Biochemist: The target is an SseB protein N-terminal domain-containing protein from Kitasatospora: MPGAELAERLVALHEGQIDSARVVLEFRRSAVLVPTRGGEPLAADLGGVQWLYAFTGEDALMRYAQAGELGPEVPYLTVYGWRLMDVAVPAMGVPAGVAVDVAGPAPFLLPPVRGVVPDAVAVDRG

The starting design is a 63-residue minibinder: SRGELFYKAMLGSASLEEILKFVEYDLKILKKSPNRSEIDKAFIRYWERVKEELKEKIKKEKQ

In silico complex, binder last:
């Protein structure tokens, strides 16, 4: 089941049991659901950064869709987290990160920093 | 709730004070980390900067 281990890691992070580095590693190896509109991944602008949405499973995506009143059928792509971080984020052309499981009990944001996104597109390069 | 703050922020309906609350919550989670790796430190530095910028924006709105 894609995203189940990641969802468990997110809960453990919120409880103080593991660090964010473990979550980044698990995110990269996990298949996640990325909602789209018109074939393009949905993103939010927060703090001058574009945040791509990612969900650990259909239940997590549905909680977001219900909270945002998006209707019962939200189109989405299923991709590995590493493709989001190494390919999609750089392709945005602006500072970008990933927001995981928003509207759920264990949301987490992966900001555009070194160790998370490729160094060339990190905002903390030096 | 924490999920509601993130949801409101992502939908653009949150006030600056609400955004500050979710940033402060995010920092609290990160600072609980048992090992505080270099990635944890980078996360904390990022959100501390966002927090400072939010506080400045809130201050200017009250002028």
């Amino acid at each position: 089941m894609p995203g189940a281990e990641l969802a468990e890691r997110l809960v453990a992070l919120h409880e103080g049991q593991i660090d964010s580095a473990r979550v980044v590693l698990e995110f990269r190896r996990s298949a996640v659901l990325v909602p789209t509109r018109g074939g393009e991944p949905l993103a939010a602008d927060l703090g001058g950064v574009q945040w791509l949405y990612a969900f650990t499973g259909e239940d997590a995506l549905m909680r977001y869709a219900q909270a945002g009143e998006l209707g019962p059928e939200v189109p989405y792509l299923t991709v590995y987290g590493w493709r989001l971080m190494d390919v999609a984020v750089p392709a945005m052309g602006v500072p970008a990160g990933v927001a995981v499981d928003v509207a759920g009990p264990a949301p987490f944001l992966l900001p555009p920093v070194r160790g998370v996104v490729p160094d060339a597109v990190a905002v903390d390069r030096g | 709730s924490r999920g509601e703050l993130f949801y409101k922020a992502m939908l653009g309906s949150a006030s600056l004070e609400e955004i500050l609350k979710f940033v402060e919550y995010d920092l609290k989670i990160l600072k609980k980390s048992p090992n505080r790796s270099e990635i944890d430190k980078a996360f904390i530095r990022y959100w501390e900067r966002v927090k400072e910028e939010l506080k400045e924006k809130i201050k200017k709105e009250k002028q």

What does the site look like?

Structural biologist: It is largely nonpolar. Target strands supply L46, W51, F108 and L109, followed by a loop carrying P111 to V113, while target H14, D19 and S20 form a more polar edge. The binder lays three helices across this surface. Every structure and outcome here is a prediction, with no binding measurements behind it.

Biochemist: What happens with S33G + I39L + D40S + Y46E in the binder?

Structural biologist: Originally S33 touches target D19, I39 meets A21, D40 hydrogen-bonds to S20, and Y46 covers W51 and P111 to V113. Predicted affinity falls sharply. No reliable pose emerges; a charge facing that nonpolar patch may contribute, but the replacements cannot be separated.

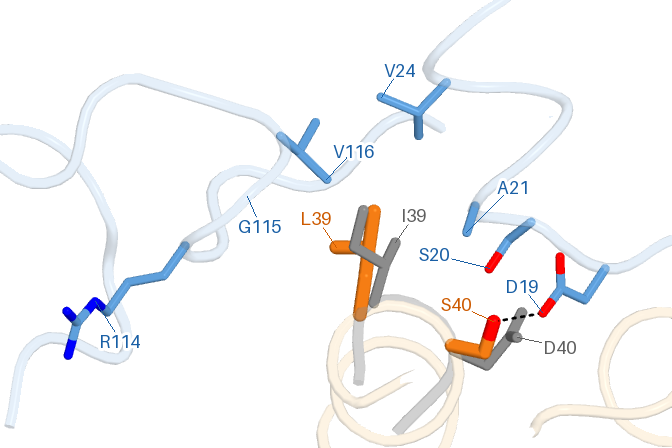
I39L + D40S near target D19, S20 and A21, with old side chains gray, new ones orange and target residues blue. Throughout, dashed lines are the polar contacts of just the one model drawn; the discussion ignores those that don't recur across predictions.

Biochemist: And D26Q + S33N?

Structural biologist: D26 grazes target F108, and S33 rests against D19. This variant scores above the start and becomes the best design so far. N33 hydrogen-bonds to the target's I18 backbone, while Q26 brushes P107 to L109. Either that bond or removing a charge beside nonpolar residues could help.

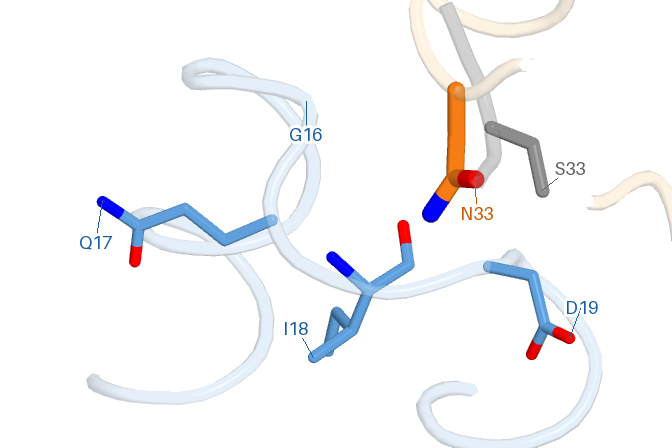
S33N beside target Q17, I18 and D19.

Biochemist: Building on that, what about Y25H + N35Y?

Structural biologist: Y25 lies against target H14 and hydrogen-bonds to it; N35 hardly reaches D19. The modelled interaction gets weaker. H25 has no lasting contact and Y35 remains peripheral, so losing hold of target H14 is the likely cost.

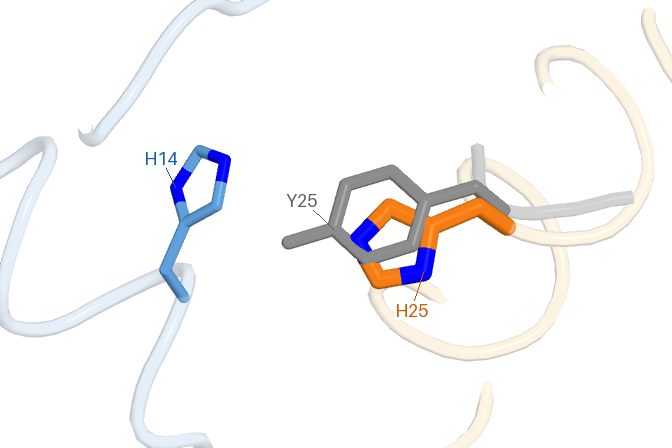
Y25H beside target H14.

Biochemist: What does Q26M do alone?

Structural biologist: Q26 only skims target P107 to L109. Predicted affinity is essentially unchanged, so glutamine stays. Methionine settles against target F108 and L109, but that closer contact brings no evident benefit.

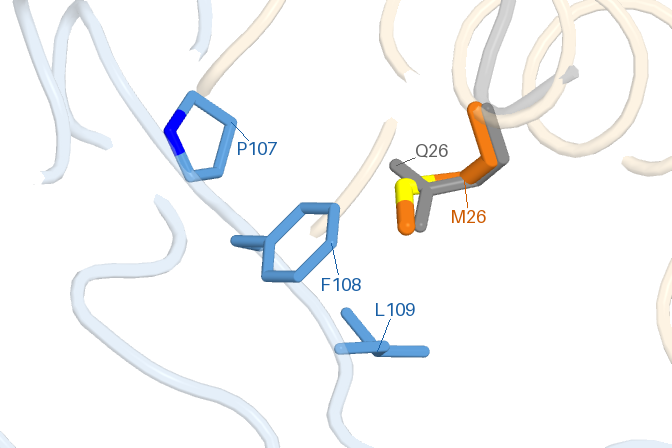
Q26M with target P107, F108 and L109.

Biochemist: How about Y7F + I19M + L30W + N35L?

Structural biologist: Y7 hydrogen-bonds to the target's G68 backbone, I19 touches L46, L30 meets F108, and N35 grazes D19. The variant scores far below the best design so far. F7 loses the bond, and binder I29 leaves target L13 and H14, although L35 gains Q17 and I18. Bulky W30 might displace its neighbour, but no single cause is isolated.

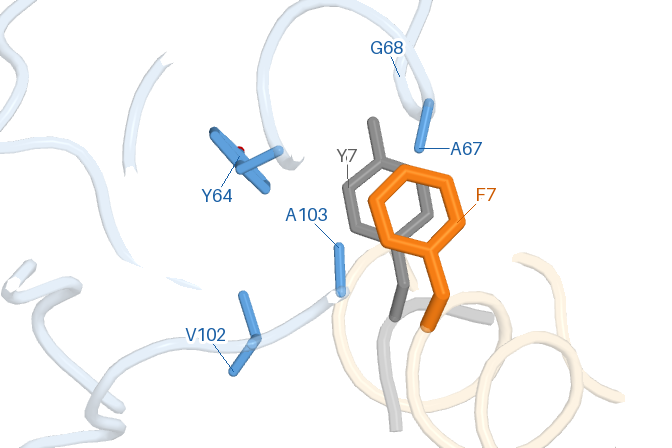
Y7F among target Y64, A67, G68 and A103.

Biochemist: And L11Y + Q26P + F43Y + Y46A?

Structural biologist: L11 and Q26 touch the target lightly, whereas F43 and Y46 lie extensively against it around P111 and V113. Predicted affinity falls steeply. The binder cannot be placed with confidence. Proline within a helix and the loss of Y46's ring are both plausible causes.

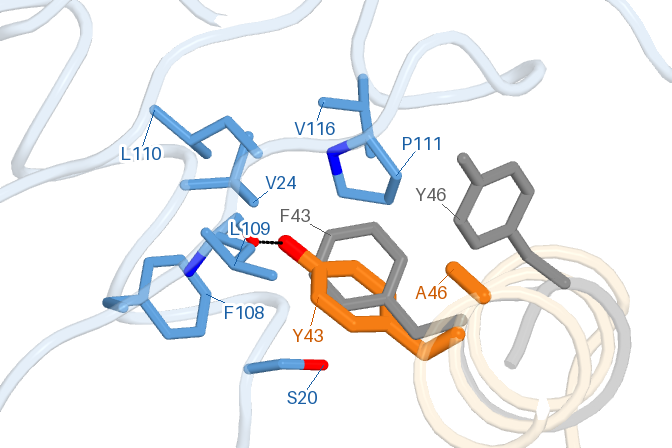
F43Y + Y46A with target S20, V24, F108 and P111.

Biochemist: What about W47R by itself?

Structural biologist: W47 rests on target W51 and L109. The modelled interaction gets much weaker, leaving no dependable pose. A charged, flexible arginine probably cannot stand in for a broad ring on this hydrophobic surface.

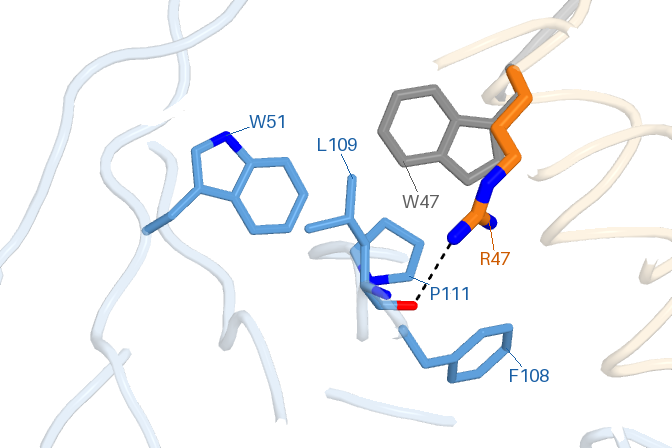
W47R near target W51, L109 and P111.

Biochemist: And its neighbour, Y46R?

Structural biologist: Y46 spans target W51, P111 to V113, and V123. Predicted affinity falls a long way, again without a convincing pose. Aromatic rings sit well against prolines and valines, which may be why arginine substitutes so poorly.

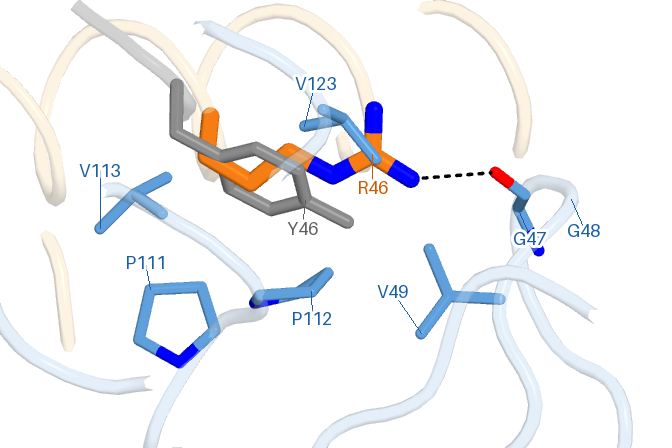
Y46R near target P111, P112, V113 and V123.

Biochemist: What comes of I19F + I29V + I39T + Y46I?

Structural biologist: I19 touches target L46, I29 meets L13 and H14, I39 lies by A21, and Y46 covers the P111 loop. This scores far below the best design so far. No trustworthy pose remains. Hydrophobicity alone may not suffice at binder position 46, though the other replacements cloud that reading.

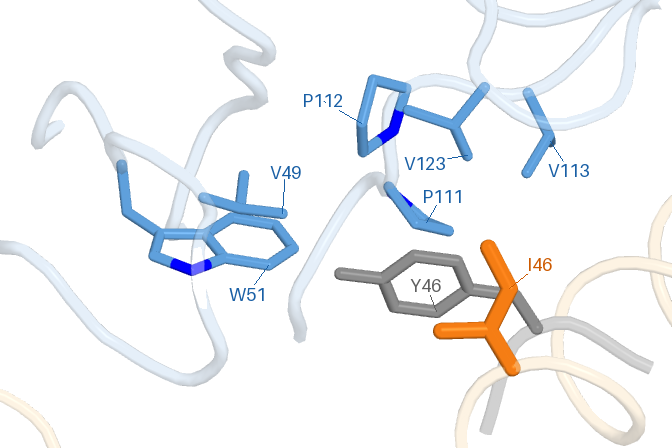
Y46I with target W51, P111 and V113.

Biochemist: What does F6Y do?

Structural biologist: F6 sits against target P107 and L109. Predicted affinity rises, and Y6 is carried forward. Tyrosine touches the same residues, so the contacts do not explain the gain.

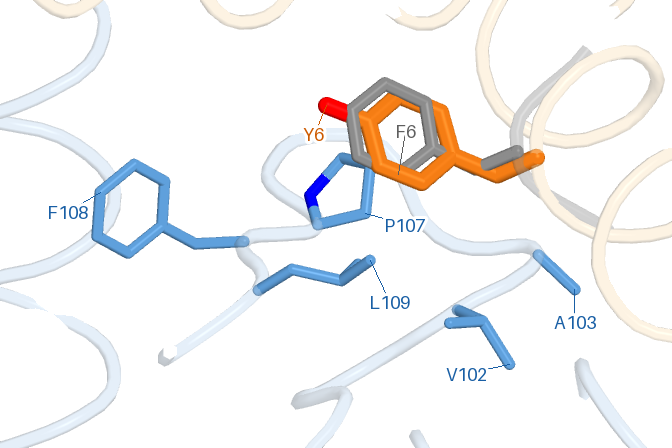
F6Y beside target P107 and L109.

Biochemist: How does Y6F + Y25F + N33S + W47F fare?

Structural biologist: Y6 meets target P107 and L109, Y25 and N33 hydrogen-bond to H14 and I18, and W47 touches W51 and L109. The modelled interaction gets weaker. Both bonds disappear, and F47 trades target W51 for P111. These losses may add to the cost of undoing F6Y.

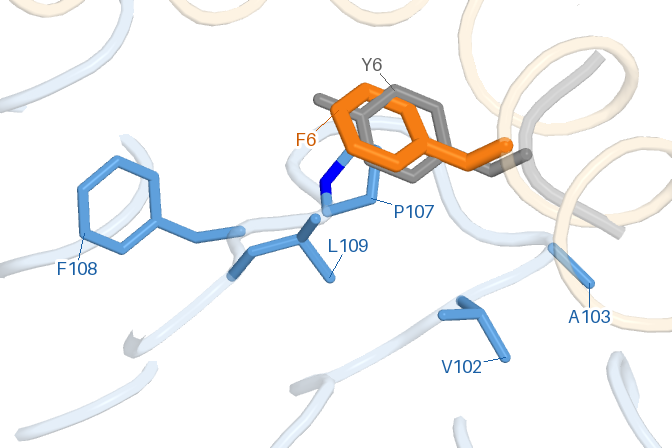
Y6F near target V102, P107 and L109.

Biochemist: And G3F + S37V + Y46L + W47L?

Structural biologist: G3 skims target A103 and G104, S37 touches D19, and Y46 and W47 share W51. Predicted affinity falls heavily, with no reliable placement. Leucines probably cannot cover what the two rings did, although the other replacements may also matter.

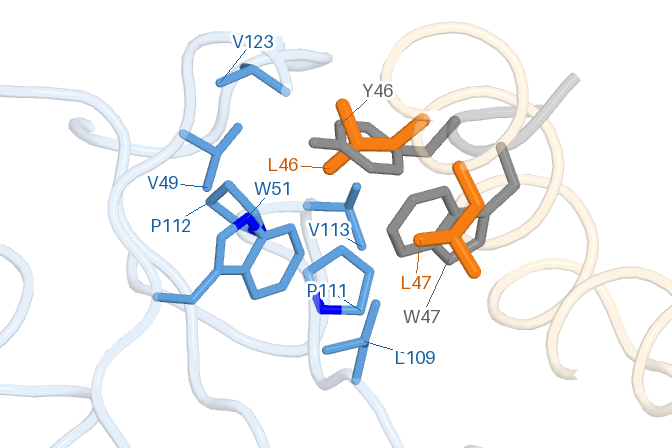
Y46L + W47L with target W51, L109 and P111.

Biochemist: What about F22M + I29L + Y46R + W47L?

Structural biologist: F22 contacts target L46 and L109, I29 meets L13 and H14, and the aromatic pair covers W51 and its surroundings. The variant scores far below the best design so far. M22 and L29 retain their partners. R46 hydrogen-bonds to the target's G47 backbone but abandons P111 to V113, and L47 has no steady partner. The new bond apparently cannot repay the lost packing.

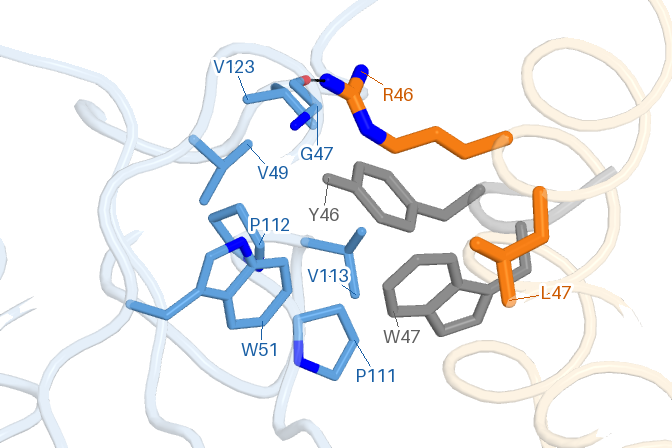
Y46R + W47L near target G47, W51 and V123.

Biochemist: And L30M alone?

Structural biologist: L30 leans on target F108. Predicted affinity falls. M30 keeps that contact and adds target L13, while binder M10 loses a backbone hydrogen bond to target Y53. The reason is unclear; perhaps the less flexible leucine fits better.

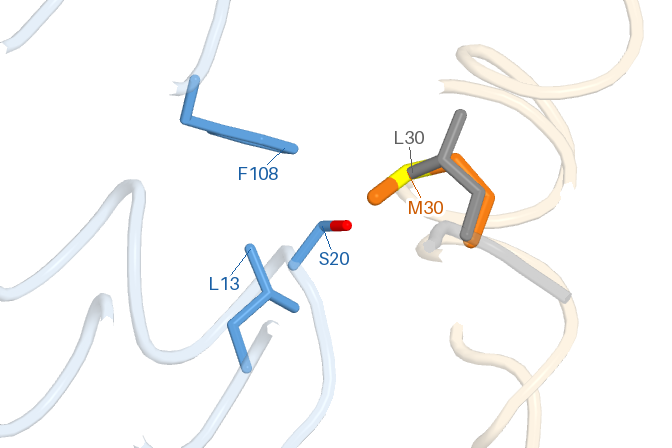
L30M with target L13, S20 and F108.

Biochemist: What happens with Y7V + F22M + I29V + F43M?

Structural biologist: Y7 contacts target Y64, A67, G68 and A103; F22 meets L46 and L109; I29 touches L13 and H14; and F43 sits around F108 and P111. The modelled interaction gets much stronger, making this the best design so far. V7 gives up target G68, M22 keeps its partners, V29 adds F108, and M43 retains S20, F108 and P111. Elsewhere, binder R2, A9 and M10 gain target P107, L46 and V102, respectively. Smaller side chains may let the helices settle better, but no replacement earns individual credit.

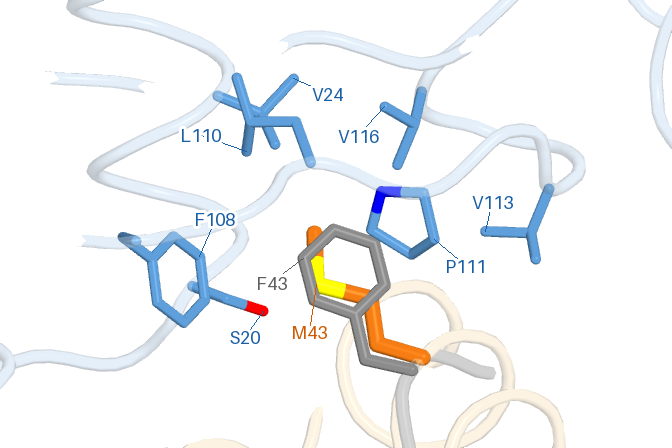
F43M among target S20, F108 and P111.

Biochemist: From there, what about Y25A + Q26W + N33D + W47Y?

Structural biologist: Y25 hydrogen-bonds to target H14, Q26 now bonds to the L109 backbone, N33 touches I18, and W47 meets W51, L109 and P111. Predicted affinity falls. W26 reaches target L13, and D33 and Y47 bond to the backbones of target D19 and L109. However, A25 lets go of H14 and Y47 misses W51, which may outweigh those gains.

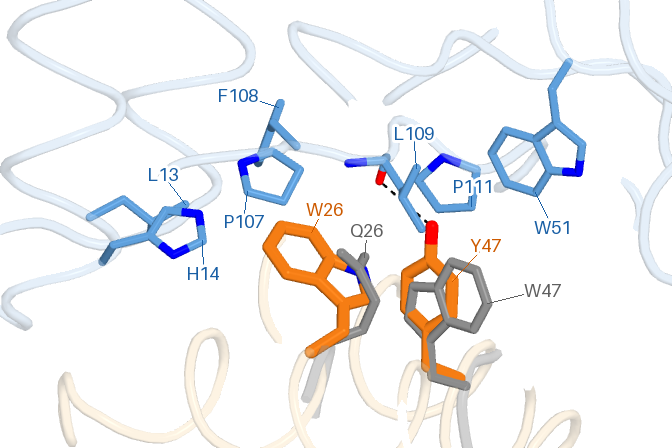
Q26W + W47Y near target L13, W51, F108 and L109.

Biochemist: Which design comes out best overall?

Structural biologist: The one carrying F6Y + Y7V + F22M + D26Q + I29V + S33N + F43M, which scores far above the start and has a confidently predicted interface: SRGELYVKAMLGSASLEEILKMVEYQLKVLKKNPNRSEIDKAMIRYWERVKEELKEKIKKEKQ

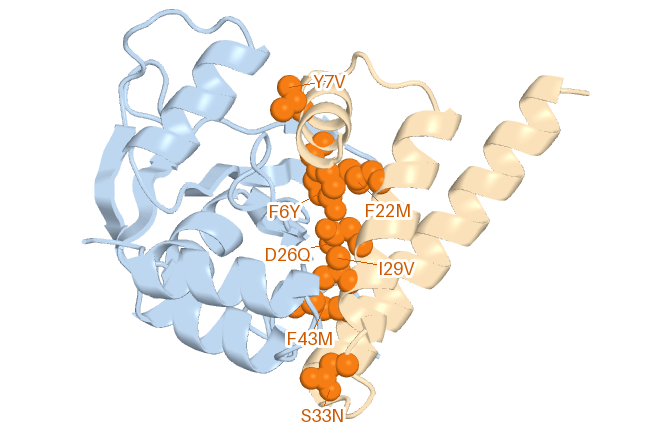
The final complex, with the target pale blue, the binder pale orange and side chains that differ from the start as orange spheres.

Biochemist: So what does this target want from a binder?

Structural biologist: The predictions favor aromatic anchors: Y46 on the target's P111 loop and W47 against target W51 and L109. They also prefer tyrosine to phenylalanine at binder position 6, and leucine to methionine at 30. Y25's bond to target H14 looks worth keeping, as does the pairing of Q26 with N33, though methionine serves about equally at 26. The smaller nonpolar V7, M22, V29 and M43 are favored as a group.

The clearest thing to avoid is arginine at binder position 46 or 47, and every variant replacing either ring scores lower. Extra contacts alone do not guarantee higher predicted affinity.